The starting design was an antibody Fv set against a SAM-dependent MTase RsmB/NOP-type domain-containing protein from unclassified Desulfobacteraceae.

Target sequence: MTGPRKAKLVELQKRTILRGYDLLKVKGTMVYATCTYHPLENEAVVDYLLKNREAELLPIETGPAGEPGLTQWQKEHYDRSLQKTVRFYPHRLDSVGFFMARIGKPG

Starting design: VH: EVQLVESGGGLVQPGGSLRLSCAASGFTFSIYDMVWVRQAPGKGLEWVAFISYNGRFKYYADTMKGRFTISRDNSKNTLYLQMNSLRAEDTAVYYCTRESLSRRTLAVWGQGTLVTVSS VL: DIQMTQSPSSLSASVGDRVTITCSASSSSSYIYWYQQKPGKSPKPWIYRATKLESGVPSRFSGSGSGTDFTLTISSLQPEDFATYYCQHEYIDTDTFGQGTKVEIK

In silico complex, binder last:
């Protein structure tokens, strides 16, 4: 995906995660997940939510295959709480990576 | 009620060691990142060290690297700070703090424990 | 680590005065947090991400700034506002405090 197309996709993802969060009930939870592992579509989008809403990141129970989300990519720095997100590669030979963030709305 | 209670402070000679403890109660300790902050008498706040909720990630202010070690035992709801090679400038009240789940705000503070480094 | 400089180190003011405290950082890549501390007490969170008031903080308080320069303003100082205010810079892996600004009664 080229630079301008990626930027438009990321802007849509940012708007979508905000809308999803705004529809949550107080003390509700949601998952933001993609079937890709590019940081701009994942950690950057969750970081944007954290900066624009009172959202909380909740730990995700994973087996040994789960890796913590990135807090830095290239020159970009993301909120340290993104270590609570997970990158999961259950079938490295057969699949693309994926990303999950468990997001709570505080009461 | 949410509480953080520090202990283990006291008088120690330069070059000595101390281990501080912080007992947590009233909340699910194992999901919160934790921070030590210190305040020398009559001086300002100084961020010391961070540990992630599961203990995998630890960060230190430059002046503490190599001398201080942060750790936690989630089964005992306890945060620790091992301080080695202590110097006079380490004299301070040491606060245990709990980071917010959504940002780096230090939302909950203990009462502090005094460490005095003096010959 | 980031260097944080607050100005002034102390000030004296009367009830009703407008008070402004500044905080300057050596790097522009983070958010600023403010804490209020009264003598003998642990600090309290006050302002987060430069401009947003913590729950229970009176509306006479405001935060502003971006990049390297930030301010905390009290529009009409009240007796309960006499305290020391600390800024804290959110940086990559560490969070540095300013040296504090003491607000005293005149």
């Amino acid at each position: 995906m080229t630079g301008p197309r990626k930027a438009k996709l990321v802007e849509l993802q940012k708007r979508t995660i905000l809308r999803g969060y705004d529809l949550l009930k107080v003390k509700g939870t949601m998952v933001y997940a993609t079937c890709t592992y590019h940081p701009l579509e994942n950690e950057a989008v969750v970081d944007y939510l954290l900066k624009n809403r009172e959202a909380e990141l909740l730990p995700i129970e994973t087996g040994p295959a789960g890796e913590p989300g990135l807090t830095q990519w290239q020159k970009e720095h993301y909120d340290r709480s993104l270590q609570k997100t997970v990158r999961f590669y259950p079938h490295r030979l057969d699949s693309v990576g994926f990303f999950m963030a468990r997001i709570g709305k505080p009461g | 009620e949410v509480q953080l209670v520090e202990s283990g402070g006291g008088l120690v000679q330069p070059g000595g060691s101390l281990r501080l403890s912080c007992a947590a109660s009233g909340f699910t300790f194992s999901i919160y990142d934790m921070v030590w902050v210190r305040q020398a008498p009559g001086k300002g706040l100084e961020w010391v060290a961070f540990i992630s909720y599961n203990g995998r990630f630890k960060y230190y202010a430059d002046t503490m690297k190599g001398r201080f070690t942060i750790s936690r035992d989630n089964s005992k709801n306890t945060l620790y700070l091992q301080m080695n090679s202590l110097r006079a400038e380490d004299t301070a009240v040491y606060y245990c703090t709990r980071e917010s789940l959504s940002r780096r705000t230090l939302a909950v503070w203990g009462q502090g424990t005094l460490v005095t480094v003096s010959s | 680590d980031i260097q944080m400089t607050q100005s002034p180190s102390s000030l004296s003011a009367s009830v009703g005065d407008r008070v402004t405290i500044t905080c300057s950082a050596s790097s522009s890549s983070s958010y600023i947090y403010w804490y209020q501390q009264k003598p003998g007490k642990s600090p309290k969170p006050w302002i987060y991400r430069a401009t947003k008031l913590e729950s229970g903080v009176p509306s006479r308080f405001s935060g502003s700034g971006s990049g390297t320069d930030f301010t905390l303003t009290i529009s009409s100082l009240q007796p309960e506002d006499f305290a020391t205010y600390y800024c804290q810079h959110e940086y990559i892996d560490t969070d540095t405090f300013g040296q504090g600004t003491k607000v005293e009664i005149k």

Binder residues are marked HC (heavy chain) or LC (light chain) and numbered sequentially along each chain. Target Arg80 sat among HC Phe50, Tyr59 and Arg104 and formed salt bridges with HC Glu99 and LC Asp95. The HC CDR3 loop lay along target Glu54 and Glu56, while aromatic rings of HC CDR2 covered target Pro59, Pro68, Gln83 and Lys84. All structures and binding effects here were computed, and only experiments could confirm them. Each candidate was compared with its parent, the best design up to that point.

The first candidate combined HC Y53W with LC A50N, and predicted binding was greatly improved. HC Tyr53 had rested against target Pro59 and Lys84. The larger tryptophan kept both, reached Glu61 and hydrogen-bonded to Gln83. A backbone hydrogen bond also appeared between HC Leu101 and target Leu57, whereas LC position 50 had no lasting contact before or after. The broader ring plausibly fitted this surface better, although the changes were not tested apart. Both were carried forward.

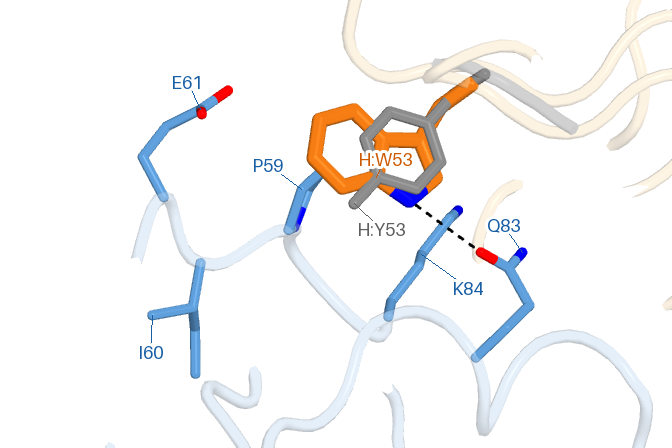
HC Y53W is shown with the old side chain in gray, the new one in orange, and target Pro59, Ile60, Glu61, Gln83 and Lys84 in blue. Throughout, dashed lines are the polar contacts of just the one model drawn; the text follows the consensus of the predictions, so the two can differ.

With HC R104K, computed binding went down sharply. HC Arg104 had lain against target Arg80 despite their shared positive charge, and with lysine the Fv could not be placed reliably. Flat guanidinium groups can stack, especially with acidic residues nearby, so lysine may have preserved the charge while losing a useful shape.

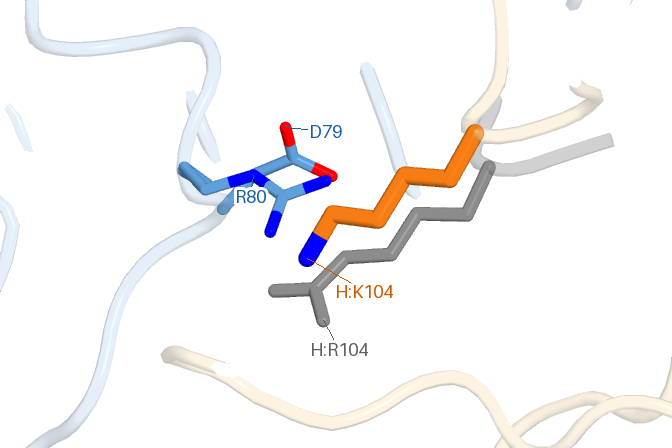
HC R104K is shown beside target Asp79 and Arg80.

HC S102Y was predicted to destabilize the complex severely. The small serine had fitted against target Glu56, but the tyrosine candidate had no dependable binding position. A bulky ring may not have had room so close to the target strand.

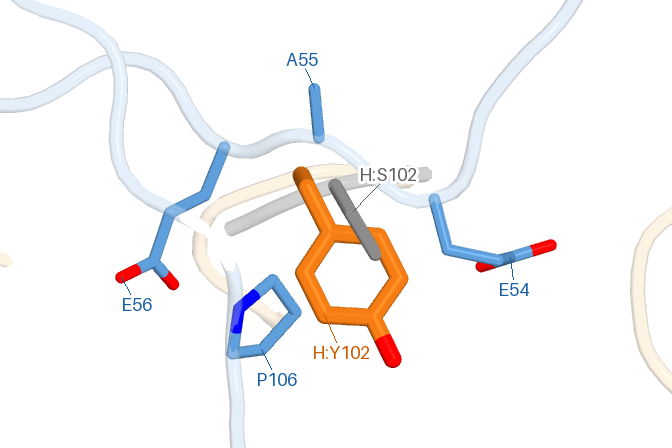
HC S102Y appears with target Glu54, Ala55, Glu56 and Pro106.

LC Y91G made the Fv more likely to bind, by the model. Neither tyrosine nor glycine at this CDR3 position contacted the target consistently, and LC Tyr31 drew back from target Lys51, so the contacts did not explain the gain. Glycine may have let the loop settle more comfortably. This candidate became the parent.

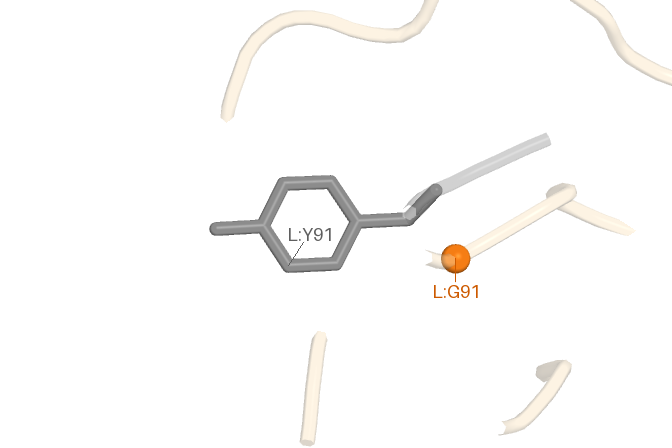
LC Y91G is shown with no target residue near enough to draw.

When LC S30D was paired with LC Y31F, predicted binding was essentially unchanged. LC Ser30 had been free of the target and Tyr31 had only grazed its Lys51, whereas both replacements lay against that lysine. Meanwhile, HC Tyr59 lost its contact with target Arg80. The gains and the loss may have cancelled, and the parent was retained.

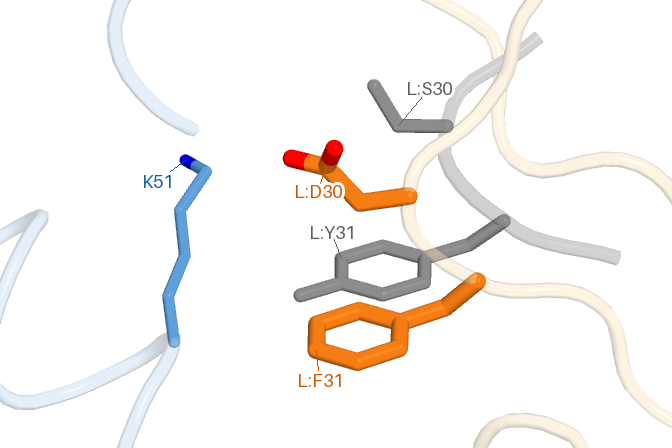
LC S30D and Y31F are drawn with target Lys51.

HC I31K together with HC F50L was predicted to impair binding strongly. Lysine at HC position 31 still met target Pro59, as isoleucine had, but HC Leu50 scarcely reached target Arg80. An aromatic face suits arginine through cation-pi attraction, which leucine cannot provide. That loss was a likely contributor, although the added positive charge could also have mattered.

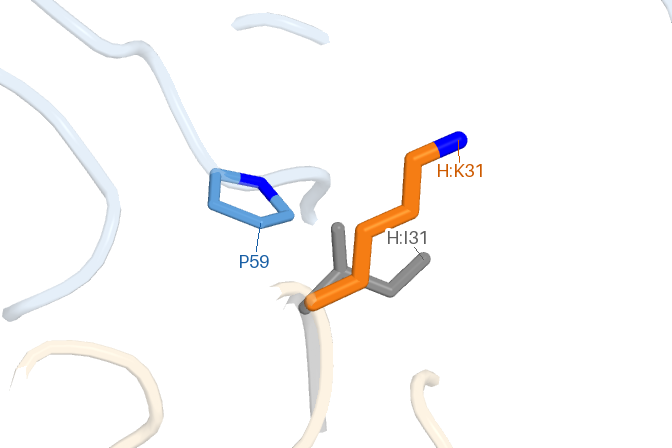
HC I31K is shown next to target Pro59.

The next candidate joined the reversion HC W53Y to LC R49L, and computed binding fell steeply. Tyrosine kept target Pro59 and Lys84 but gave up Glu61 and the hydrogen bond to Gln83. Leucine could not replace the hydrogen bond from LC Arg49 to the backbone of target Leu50. HC Asp33 and Ser102 also lost contacts with target Gln83 and Glu56, respectively. A new salt bridge from HC Arg103 to target Asp79 and renewed packing of LC Tyr31 against target Lys51 evidently did not compensate.

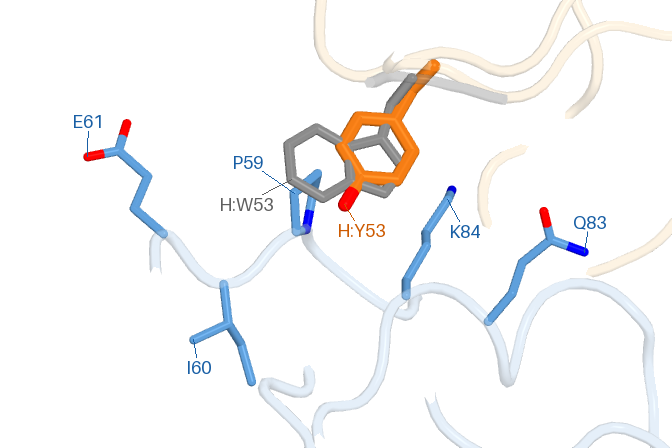
HC W53Y appears among target Pro59, Ile60, Glu61, Gln83 and Lys84.

LC E90K left the Fv far less likely to bind, by the model. LC Glu90 had been close to target Asp79, so reversing its charge might have relieved repulsion, yet no credible arrangement of the complex emerged. Target Arg80 was also nearby, and the glutamate may have helped balance the positive charge gathered around it.

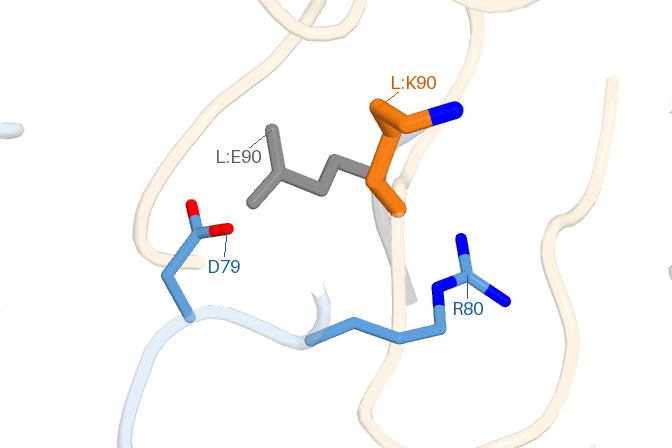
LC E90K is drawn with target Asp79 and Arg80.

Predicted binding was greatly reduced by HC S102R with HC R104N. The original side chains had lain against target Glu56 and Arg80, respectively, and without them the Fv's position became uncertain. Crowding at HC position 102 and loss of arginine stacking at 104 would both agree with the earlier single changes, but their shares could not be separated.

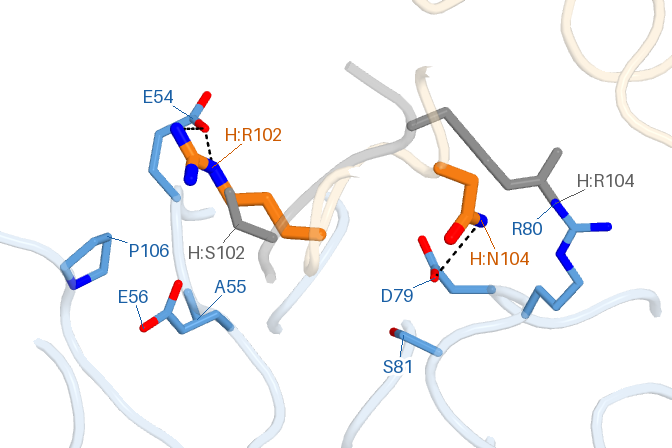
HC S102R and R104N are shown with target residues including Glu54, Glu56, Asp79 and Arg80.

HC R104K was tried again, now in the parent carrying LC Gly91, and was predicted to destabilize the complex greatly. The contact with target Arg80 once more gave way to a poorly defined complex. The altered LC loop had not made lysine an adequate substitute.

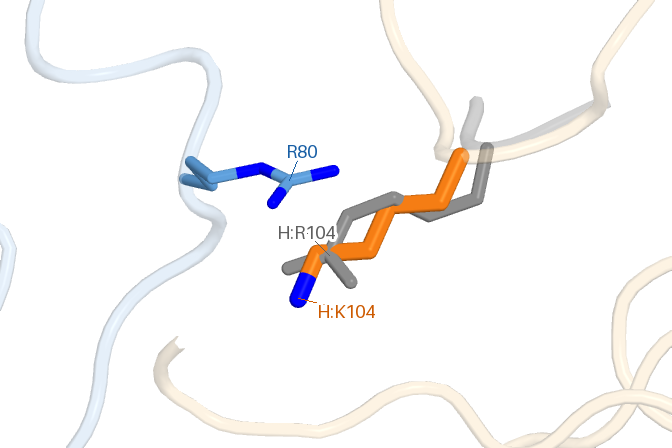
HC R104K appears beside target Arg80.

For HC L101P with LC Y31T, computed binding went down. Proline still touched target Glu56 and gained a backbone hydrogen bond to Lys84, but the main-chain pairing with target Leu57 disappeared. Proline lacks an amide hydrogen and constrains the backbone, which could explain that loss. LC Thr31 gave up the faint contact with target Lys51, and LC Arg49 lost its bond to target Leu50, so either change could have contributed.

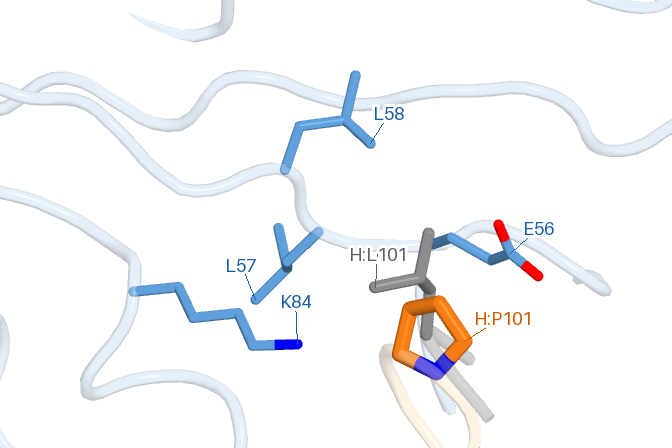
HC L101P is drawn with target Glu56, Leu57, Leu58 and Lys84.

Combining HC F57V and LC D93Q was predicted to impair binding. HC Phe57 had spanned target Pro68 and Gln83, whereas valine only brushed Gln83, and neighboring HC Arg56 also slipped off Pro68. LC position 93 kept its backbone hydrogen bond with target Arg80. The contacts therefore pointed toward the missing ring, without excluding an effect of the lost negative charge.

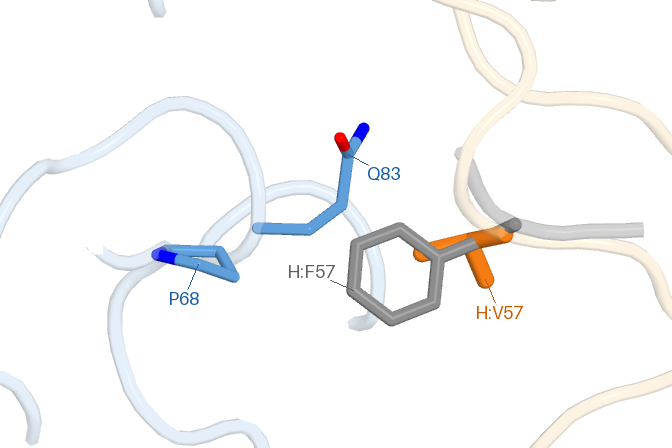
HC F57V is shown with target Pro68 and Gln83.

By the model, the HC R104Y candidate was much less likely to bind. Tyrosine can in principle stack against an arginine, but exchanging this partner of target Arg80 left no trustworthy binding position. Together with the lysine and asparagine results, this suggested a need for arginine's particular combination of reach, flatness and hydrogen bonding.

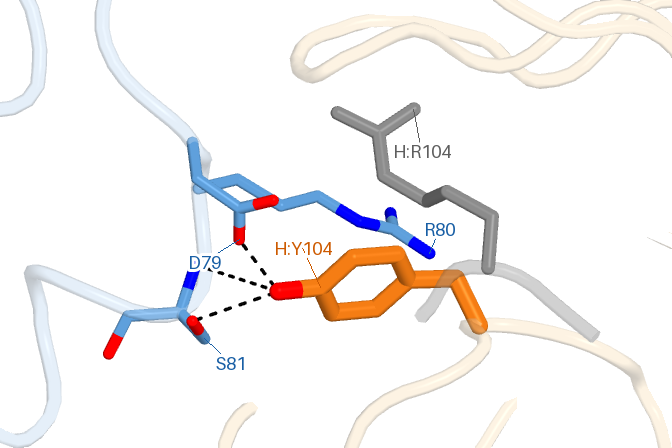
HC R104Y appears with target Asp79, Arg80 and Ser81.

HC L101R with LC Y31F reduced predicted binding. Arginine stayed against target Glu56 and added a salt bridge to it, while LC Phe31 met target Lys51 more fully than tyrosine had. However, the backbone bond to target Leu57 was lost, as was the hydrogen bond from HC Asp33 to target Gln83. The new charge pair apparently counted for less than the geometry that was disturbed.

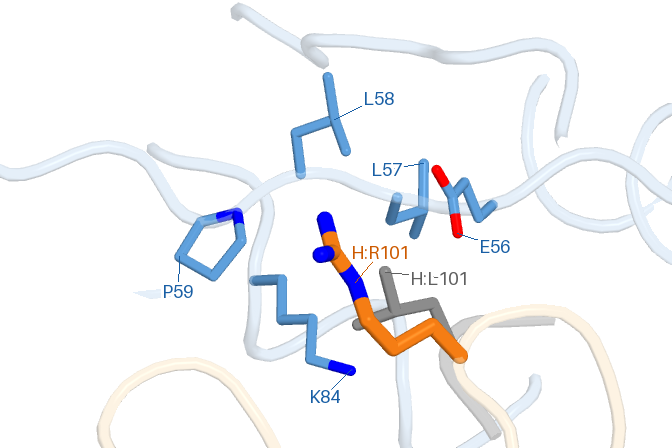
HC L101R is drawn with target Glu56, Leu57, Leu58, Pro59 and Lys84.

The pair HC E99W and LC R49Q was predicted to impair binding severely. HC Glu99 had formed a salt bridge with target Arg80, and LC Arg49 had bonded to the backbone of target Leu50. Tryptophan offered bulk without charge, and glutamine had a shorter reach. Either could have been costly, but the complex was too uncertain to show new contacts.

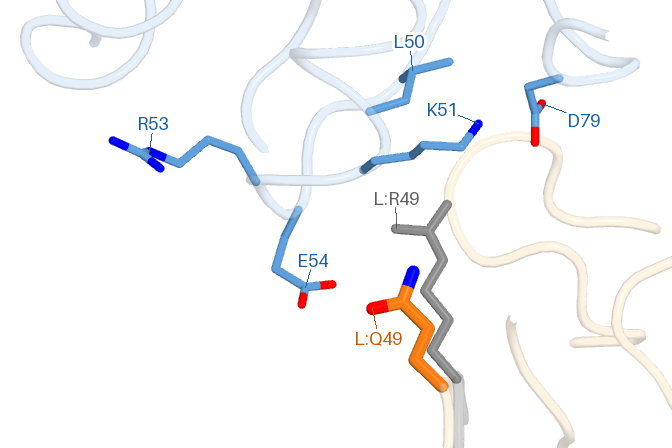
LC R49Q is superimposed on the parent's pose, with target Leu50, Lys51, Arg53, Glu54 and Asp79.

Computed binding dropped sharply with HC L101V. Leucine had rested on target Glu56 and paired its backbone with Leu57, whereas the valine candidate found no well-defined position. Valine is also hydrophobic, but it is shorter and branches next to the backbone. As with proline and arginine here, the change may have upset the loop's fit against the target strand.

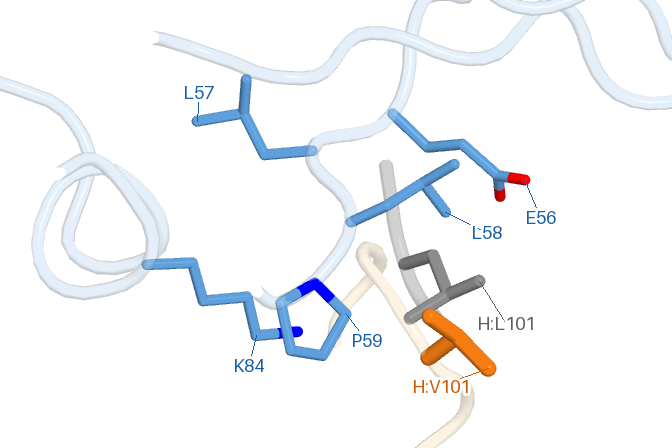
HC L101V is shown with target Glu56, Leu57, Leu58, Pro59 and Lys84.

HC F57L with LC R49Y was predicted to destabilize the complex substantially. Leucine retained target Gln83 but lost Pro68, and tyrosine merely skimmed target Leu50 and Lys51 without arginine's hydrogen bond. HC Arg56 lost both its salt bridge to target Glu67 and its contact with Pro68. HC Ser102 traded contact with target Glu56 for a hydrogen bond to the Ala55 backbone, and LC Tyr31 returned to target Lys51. Losses around both changed sites seemed to outweigh these gains.

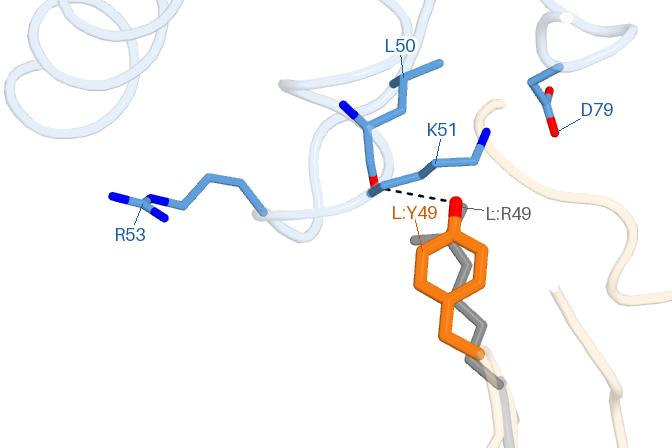
LC R49Y appears with target Leu50, Lys51, Arg53 and Asp79.

The best design overall carried HC Y53W, LC A50N and LC Y91G, and its predicted binding was greatly improved over the start, with a confidently modelled interface.

Final design: VH: EVQLVESGGGLVQPGGSLRLSCAASGFTFSIYDMVWVRQAPGKGLEWVAFISWNGRFKYYADTMKGRFTISRDNSKNTLYLQMNSLRAEDTAVYYCTRESLSRRTLAVWGQGTLVTVSS VL: DIQMTQSPSSLSASVGDRVTITCSASSSSSYIYWYQQKPGKSPKPWIYRNTKLESGVPSRFSGSGSGTDFTLTISSLQPEDFATYYCQHEGIDTDTFGQGTKVEIK

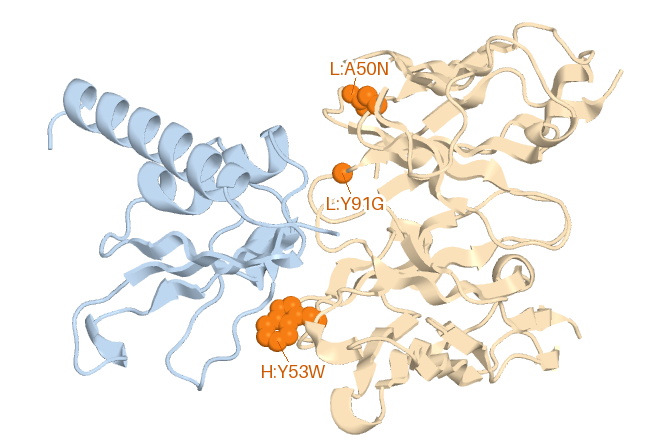
The whole final complex is shown with the target in pale blue, the binder in pale orange, and side chains that differ from the start as orange spheres.

For this target, the predictions favored surrounding its Arg80 with aromatic rings at HC positions 50 and 59, an acid at HC 99 and specifically arginine at HC 104, while keeping LC Glu90 nearby. They favored broad rings in HC CDR2, with Trp53 over target Pro59, Glu61 and Lys84, and Phe57 over target Pro68 and Gln83. Along the target strand at Glu56 and Leu57, they preferred leucine at HC 101, with its backbone paired, and a small residue at HC 102. Polar links completed the modelled interface: HC Asp33 to target Gln83 and Lys84, HC Arg56 to target Glu67, LC Arg49 to target Leu50, and HC Arg103 with LC Tyr48 and Lys52 to target Glu54.

The clearest evidence came from single changes, at HC 101, 102 and 104, at LC 90, and at LC 91, where glycine helped without contacting the target. The other preferences rested on paired changes or on contacts alone. The predictions argued against trimming the interface rings, crowding HC CDR3, sacrificing backbone hydrogen bonds, and assuming that a conservative replacement or the removal of a like-charge pair would be harmless.